Substitutions in an antibody Fv against a RelE/ParE family toxin

The target is a bacterial type II toxin-antitoxin system toxin of the RelE/ParE family: MHKYTVRIADSVVKKLSKLPTDVENKIVISIESLIHNPRPHGCKKLKARDGYRVRVGDYRIIYQIIDNILTVLVLDIGHRKDIYQ

The starting Fv, numbered sequentially along each chain, is: VH: EVQLQQSGAELVKPGASVKLSCTASGFTFTLLFMHWVKQRPEQGLEWIGRIQIQIGITKYDPKFQGKATITADTSSNAAYLQLSSLTSEDTAVYFCARQGSALDYWGQGTLVTVSS VL: DIVLTQSPASLAVSLGQRATISCRASESIQSSDITLMHWYQQKPGQPPKLLIYRASNLESGIPTRFSGSGSRTDFTLTINPVEADDVATYYCQQSSSDPNAFGGGTKLEIK

Predicted complex (target, then binder):
Amino acid sequence: MHKYTVRIADSVVKKLSKLPTDVENKIVISIESLIHNPRPHGCKKLKARDGYRVRVGDYRIIYQIIDNILTVLVLDIGHRKDIYQ
Amino acid sequence: EVQLQQSGAELVKPGASVKLSCTASGFTFTLLFMHWVKQRPEQGLEWIGRIQIQIGITKYDPKFQGKATITADTSSNAAYLQLSSLTSEDTAVYFCARQGSALDYWGQGTLVTVSS
Amino acid sequence: DIVLTQSPASLAVSLGQRATISCRASESIQSSDITLMHWYQQKPGQPPKLLIYRASNLESGIPTRFSGSGSRTDFTLTINPVEADDVATYYCQQSSSDPNAFGGGTKLEIK
Repeated sequence: MHKYTVRIADSVVKKLSKLPTDVENKIVISIESLIHNPRPHGCKKLKARDGYRVRVGDYRIIYQIIDNILTVLVLDIGHRKDIYQ
Repeated sequence: EVQLQQSGAELVKPGASVKLSCTASGFTFTLLFMHWVKQRPEQGLEWIGRIQIQIGITKYDPKFQGKATITADTSSNAAYLQLSSLTSEDTAVYFCARQGSALDYWGQGTLVTVSS
Repeated sequence: DIVLTQSPASLAVSLGQRATISCRASESIQSSDITLMHWYQQKPGQPPKLLIYRASNLESGIPTRFSGSGSRTDFTLTINPVEADDVATYYCQQSSSDPNAFGGGTKLEIK
């Protein structure tokens, strides 16, 4: 089994730091799991852009997988839109 | 092999400051958080605080606010703990530990002895 | 702040028997489907070693005679059967809220 290097955009780290500690840690656990499996059950390939998403509670993690260098790039996290859009 | 290597033991006088280091090596995965933990002789573990290594955001136990300052250097994959205005109550072993799901890697500890 | 109360403070168990260590939290640790409560073993002169993460998950390389259970405020570490190598102090730790907290520790001895 291959292990991936996970790199996280600074903007994502900043967003994480503003979340409640339990939510931040839950998301960090999910991000770290990508080291061992970058395509976990429940991940979805994005339609309009290169990359994947996974859900962690009410949040989505947006990332890319670069298999030839065994690297995952975490590009964004966001709360689900919950008002009429 | 994954290692957290801590700086050597310190013997310091009351009122002084000391800066401890913790350097990570051998990681094949992202190092996100480093925690610092105090253990007084024959006592339990006390959480001091944590730092997000990449951008330097810290959180502290209120008991250590003003006593402890945690910093990091991303280029060397290191974290630091500075203790100020030392008293006999600060005599302890100080551990660094990295956070994955839990504190899964720990340094060997650094003994700080505050003696007059 | 969440306070973790471990019991007992010390425990003497015969080889081959079951040891049960309790950790009670002053507030619920449960965060939806995840429980950020962990268990560590510390032998004299060594740093703590992770045994159980997220209440019930066995860390890689830890013997299956260690197990964790519990939810919300009541958590248990079980060692069954106890072996001589298990002489150590055991700590629970919550990472659900800041400040993080450790329990006071439970010292396990062989009768």

All structures here are computed models, and all binding outcomes are predictions drawn from them.

The first round makes heavy-chain R50L/S101T and light-chain S32N/S95D, and predicted binding goes down sharply. Originally, heavy-chain R50 forms a salt bridge with target E24 and S101 rests against target I29, while light-chain S32 and S95 hydrogen-bond to target K26 and N25. The variant cannot be placed reliably on the target, so the responsible substitution is unknown. The starting Fv remains the working design.

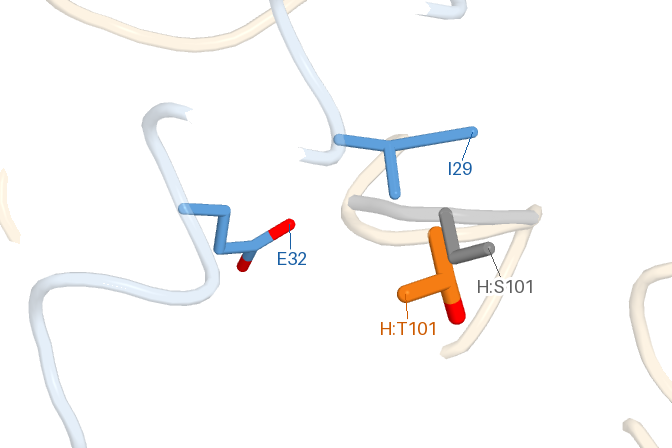
Heavy-chain S101T, laid onto the earlier pose near target I29 and E32, with the old side chain gray, the new one orange and the target's residues blue. Only one of the repeated predictions is pictured each time, with dashes for its possible hydrogen bonds; the text follows the consensus of the predictions, so the two can differ.

For heavy-chain F33Y/R50H with light-chain S31N, the predicted outcome against the working design is a loss. Heavy-chain Y33 gains a hydrogen bond to target E24 but gives up nonpolar contact with target V28, and the shorter, mostly neutral H50 forms no salt bridge. Light-chain N31 loses the serine's hydrogen bond to target D22. None is kept.

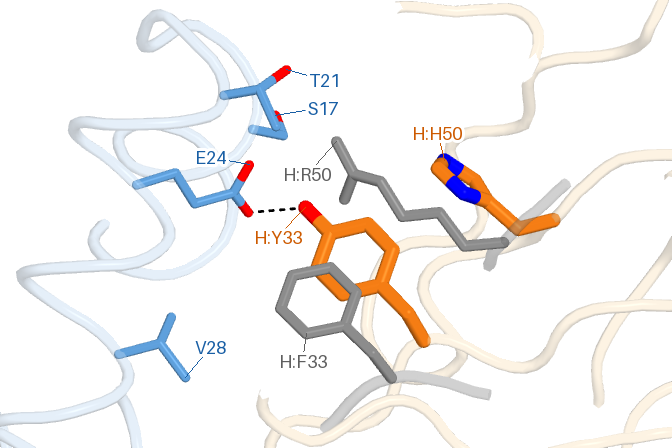
Heavy-chain F33Y/R50H with target S17, T21, E24 and V28.

With light-chain L36F/S95Q, the predicted affinity rises. The leucine in CDR-L1 touches target D22 and N25, and the broader phenylalanine also reaches K26 and I29, plausibly covering more of that helical face. Light-chain Q95 preserves a backbone hydrogen bond to target N25. The gain comes even though heavy-chain R50 loses its salt bridge. Both substitutions enter the working design.

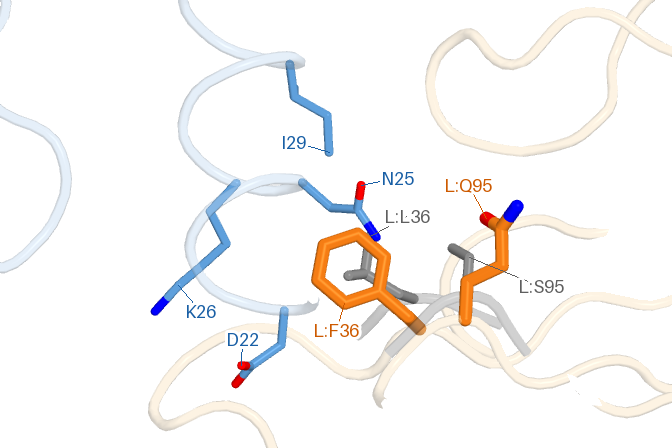
Light-chain L36F/S95Q with target D22, N25, K26 and I29.

Heavy-chain L31F with light-chain I34E/F36S is predicted to bind far more loosely than the working design. Heavy-chain F31 extends from target I8 to V28 and E32, and light-chain E34 adds a salt bridge to target K26. However, light-chain S36 retains only target D22 of the ring's partners. The binder shifts, and heavy-chain Q54 loses its hydrogen bonds to target I8 and D10. The new contacts apparently cannot compensate, and the set is dropped.

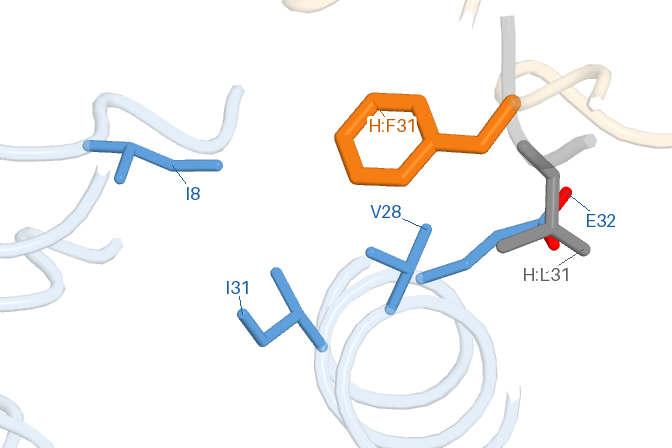
Heavy-chain L31F with target I8, V28, I31 and E32, the old binder laid onto the new pose.

Under heavy-chain F29T/T30N/I55V, predicted binding goes up. Heavy-chain F29 and T30, in CDR-H1, had no stable partners in the working design. Now T29 hydrogen-bonds to the backbone of target V6, while N30 bonds to the backbone of target V6 and I8 and lies against R7. Heavy-chain T28 also pairs with target V6, suggesting that the loop has docked along a strand edge. Heavy-chain V55 keeps the isoleucine's contacts with target D10, V13 and K14, and the R50 salt bridge returns. All three are carried forward.

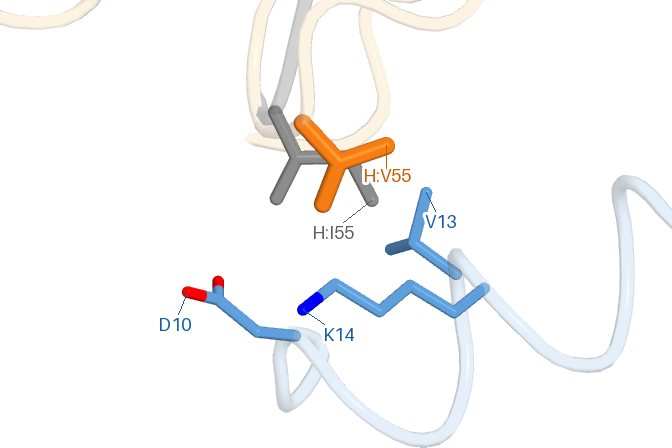
Heavy-chain I55V with target D10, V13 and K14.

The predicted result of heavy-chain R50H/Q54K is a large loss. Histidine again fails to hold target E24. In CDR-H2, K54 forms a salt bridge with target D10, but the glutamine's hydrogen bonds to D10 and the I8 backbone are gone. An amide can both donate and accept hydrogen bonds, which may suit this spot better than a charge. The pair is discarded.

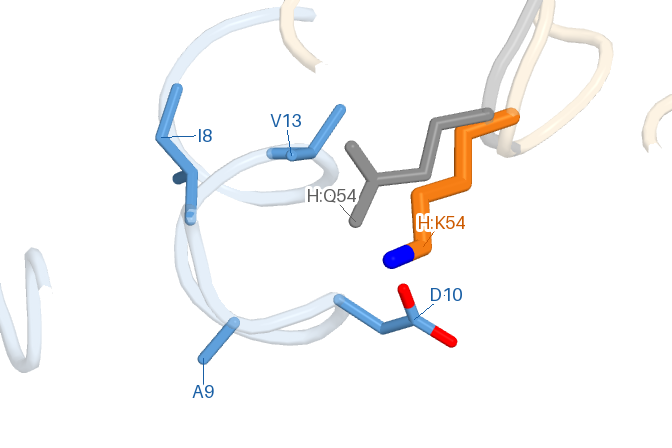
Heavy-chain Q54K with target I8, A9, D10 and V13.

With heavy-chain T28V/R50K/S101R, modeled affinity stays about where it was. V28 keeps the backbone pairing with target V6 and adds contact with target K3 and I35. K50 only grazes target T21 and E24, and R101 only grazes I29 and E32. Lysine does preserve the positive charge near E24, which may matter more than a fixed salt bridge. The working design is unchanged.

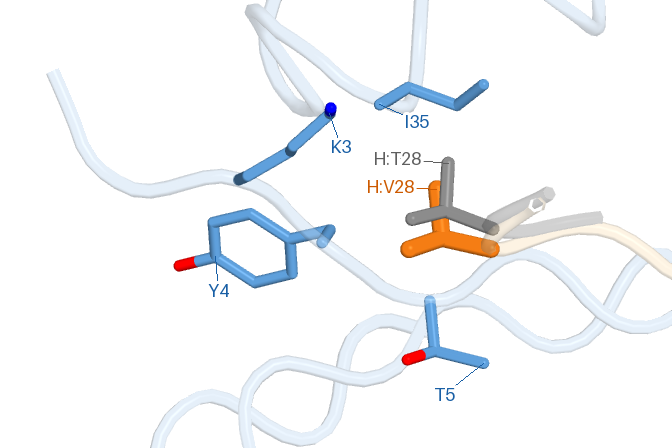
Heavy-chain T28V with target K3, Y4, T5 and I35.

Heavy-chain N30S/F33P with light-chain F36G/R54Y gives a binder predicted to be much weaker. Heavy-chain S30 lets go of the target strand, as do its neighbors T28 and T29, and P33 loses the ring's packing against target E24 and V28. Light-chain G36 offers only a backbone hydrogen bond to target D22, while Y54 leaves target I29 for D22, N25 and K26. The binder settles differently, probably because several supports vanish together. Nothing is retained.

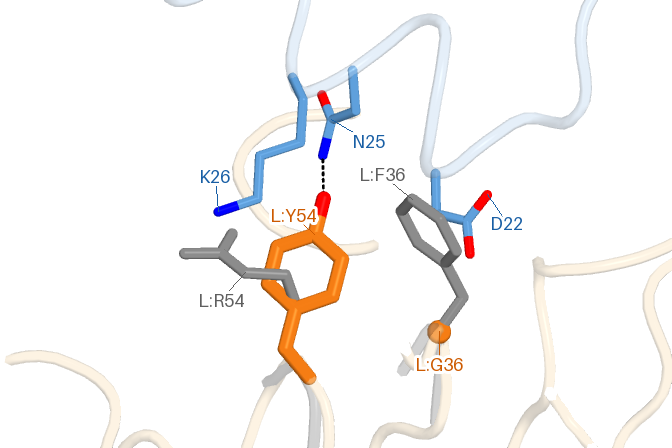
Light-chain F36G/R54Y with target D22, N25 and K26, the old binder laid onto the new pose.

Predicted binding stays put under heavy-chain I57L with light-chain S96K. The isoleucine lay against target K14 and S17, whereas the leucine just brushes S17. Light-chain K96 keeps the backbone-to-backbone hydrogen bond with target D22, which needs no particular side chain. Neither is adopted.

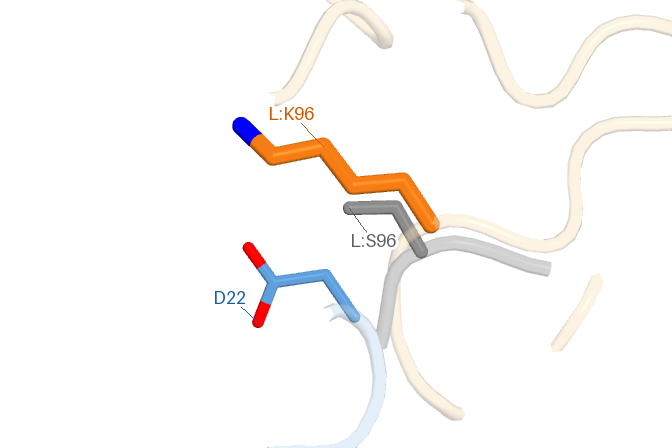
Light-chain S96K with target D22.

For heavy-chain R50F/Q52I/Q54K/R98K, the computed outcome is a severe loss. The original residues supply salt bridges to target E24 (R50) and E32 (R98), packing against target V13 (Q52), and hydrogen bonds to target I8 and D10 (Q54). No dependable model of the new complex emerges, although positions 50 and 54 are suspects, given the earlier pair. The working design stands.

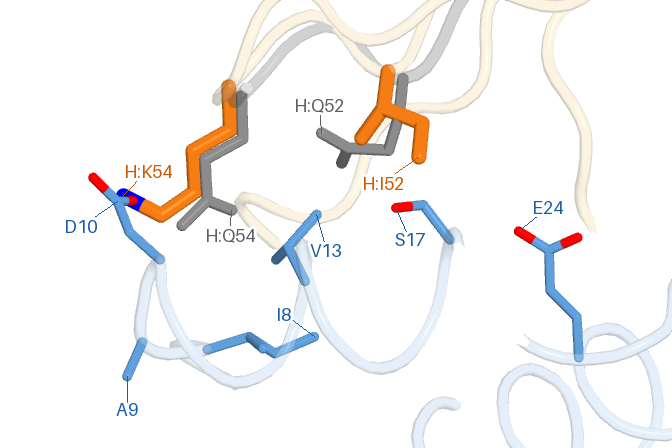
Heavy-chain Q54K/Q52I with target I8, A9, D10, V13, S17 and E24.

With heavy-chain Q54Y and light-chain Q95N/D98T, the expected affinity falls. Light-chain N95 and T98 preserve hydrogen bonds to target N25 and T21. The bulky heavy-chain Y54, however, loses both of the glutamine's hydrogen bonds and scarcely meets target D10, making it the likeliest cause. The set is not kept.

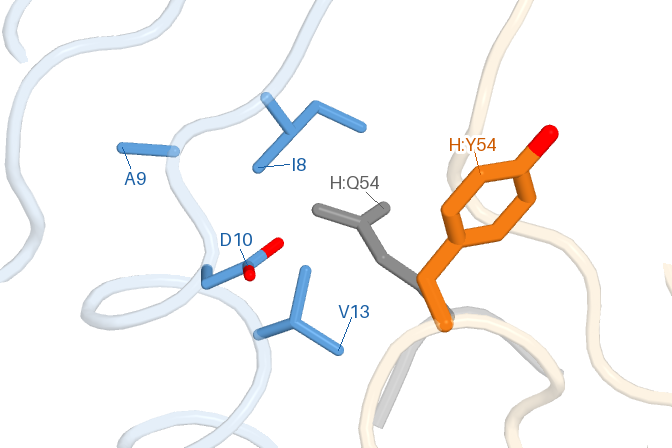
Heavy-chain Q54Y with target I8, A9, D10 and V13.

Heavy-chain T28N/V55E with light-chain S31Q is predicted to be on par with the working design. Heavy-chain N28 maintains the pairing with target V6 and touches I35. Heavy-chain E55 gains a salt bridge to target K14 but sits near the like-charged D10, effects that may cancel. Light-chain Q31 gives up hydrogen bonds to target D22 and K26, while light-chain D33 picks up a salt bridge to K26. These are left behind.

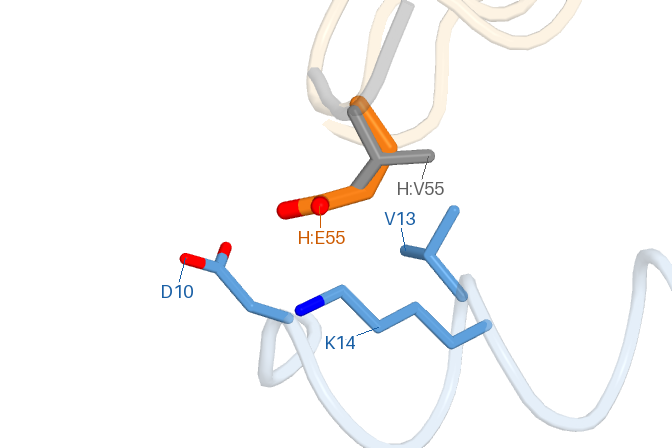
Heavy-chain V55E with target D10, V13 and K14.

Under light-chain F36I/R54A/S96L, predicted binding drops steeply. I36 touches only target D22, abandoning N25, K26 and I29, and A54 is too short to replace the arginine against target I29. L96 keeps its backbone bond to target D22 and adds packing there. Since position 36 remains hydrophobic, reach and shape seem to count, though the loss at position 54 may contribute. All are rejected.

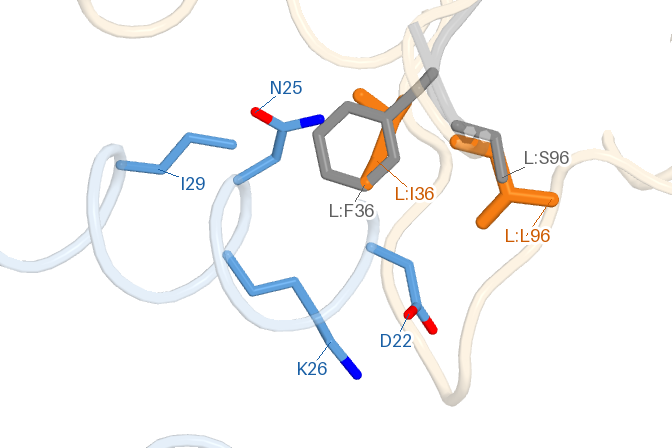
Light-chain F36I/S96L with target D22, N25, K26 and I29.

For heavy-chain T28W/R98K with light-chain D98T, the predicted outcome is a wash. Heavy-chain W28 spreads over target K3, Y4 and I35 while still pairing with V6. Heavy-chain K98 loses the salt bridge to target E32, and light-chain T98 slips away from target T21. Either these contacts matter little or the changes offset one another. The working design stays.

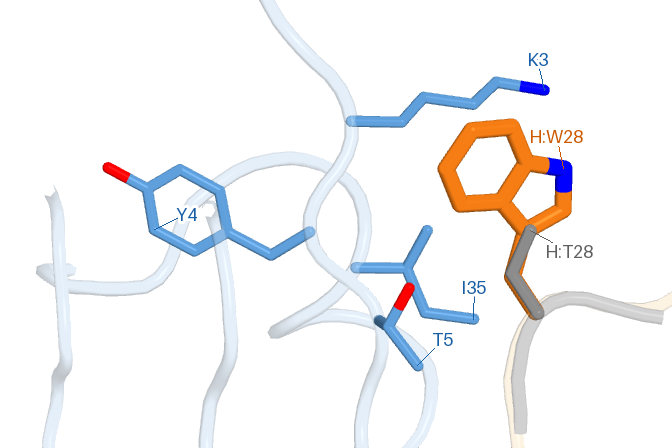
Heavy-chain T28W with target K3, Y4, T5 and I35.

With heavy-chain T29F/Q54R and light-chain S32D, modeled affinity declines. Heavy-chain R54 keeps a hydrogen bond to the target I8 backbone and forms a salt bridge with D10, and light-chain D32 turns a hydrogen bond with target K26 into a salt bridge. But heavy-chain F29 makes no lasting contact, and positions 28 to 30 all lose their bonds to target V6. Strand pairing appears to outweigh the added charge pairs, and the set is dropped.

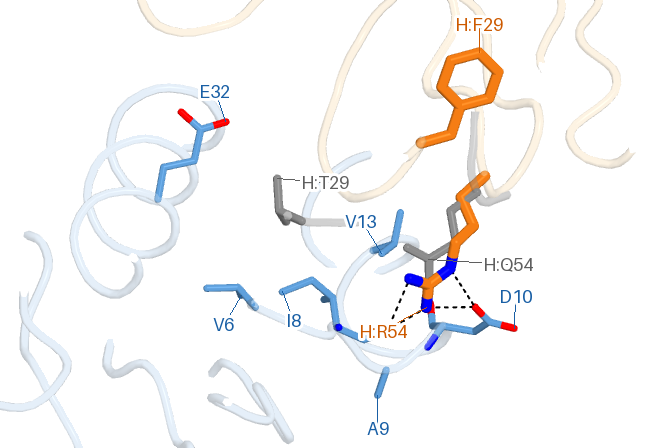
Heavy-chain Q54R/T29F with target V6, I8, A9, D10, V13 and E32.

Heavy-chain T28P/L32I/Q52I with light-chain N100W is predicted to bind more tightly. Heavy-chain P28 retains the V6 pairing, rests against target K3 and I35, and may stiffen the loop. Heavy-chain I52 extends the glutamine's contact with target V13 to S17, and heavy-chain L31 and F33 now reach target L16. Heavy-chain I32, like the leucine, has no steady partner, and light-chain W100 makes only glancing contact with target T21 and N25, where asparagine had none. Better nonpolar packing may explain the gain, but no substitution can be credited alone. All four are kept.

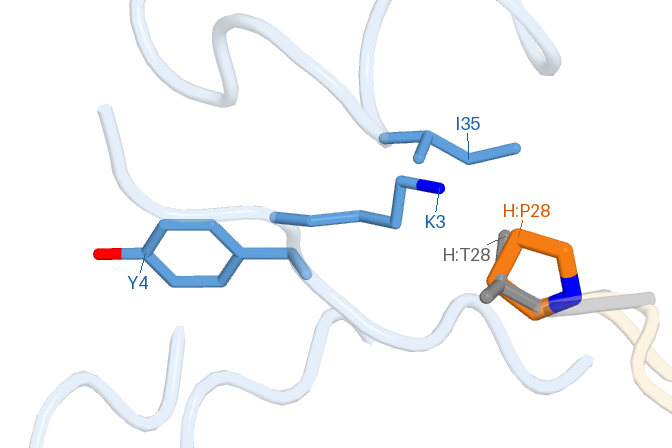
Heavy-chain T28P with target K3, Y4 and I35.

This design is the best overall and is predicted to bind far better than the start. It carries heavy-chain T28P/F29T/T30N/L32I/Q52I/I55V and light-chain L36F/S95Q/N100W: VH: EVQLQQSGAELVKPGASVKLSCTASGFPTNLIFMHWVKQRPEQGLEWIGRIIIQVGITKYDPKFQGKATITADTSSNAAYLQLSSLTSEDTAVYFCARQGSALDYWGQGTLVTVSS VL: DIVLTQSPASLAVSLGQRATISCRASESIQSSDITFMHWYQQKPGQPPKLLIYRASNLESGIPTRFSGSGSRTDFTLTINPVEADDVATYYCQQQSSDPWAFGGGTKLEIK

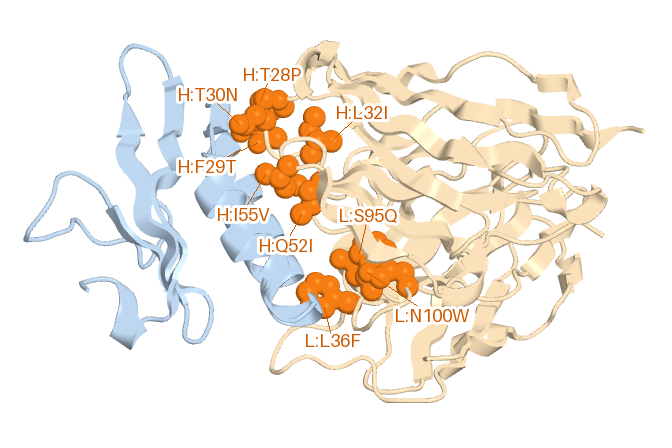
The whole final complex, with the target pale blue, the binder pale orange and the side chains that differ from the start as orange spheres.

The predictions favor a binder that grips both the target's strand edge and its helices, although every inference here rests on grouped substitutions. Along target V6 to I8, they favor small polar residues at heavy-chain 29 and 30, with glutamine at 54 linking the I8 backbone to D10. Against target V13, L16 and V28, they favor nonpolar side chains at heavy-chain 31, 33 and 52. Target E24 is best faced by a positive residue at heavy-chain 50. Target N25, K26 and I29 suit an aromatic ring at light-chain 36, with arginine beside I29 at light-chain 54. Heavy-chain 28 and light-chain 96 accept varied side chains.

The changes to avoid, on these predictions, are shrinking light-chain 36, removing the charge at heavy-chain 50, replacing heavy-chain Q54, and giving up backbone hydrogen bonds or broad packing for an extra salt bridge.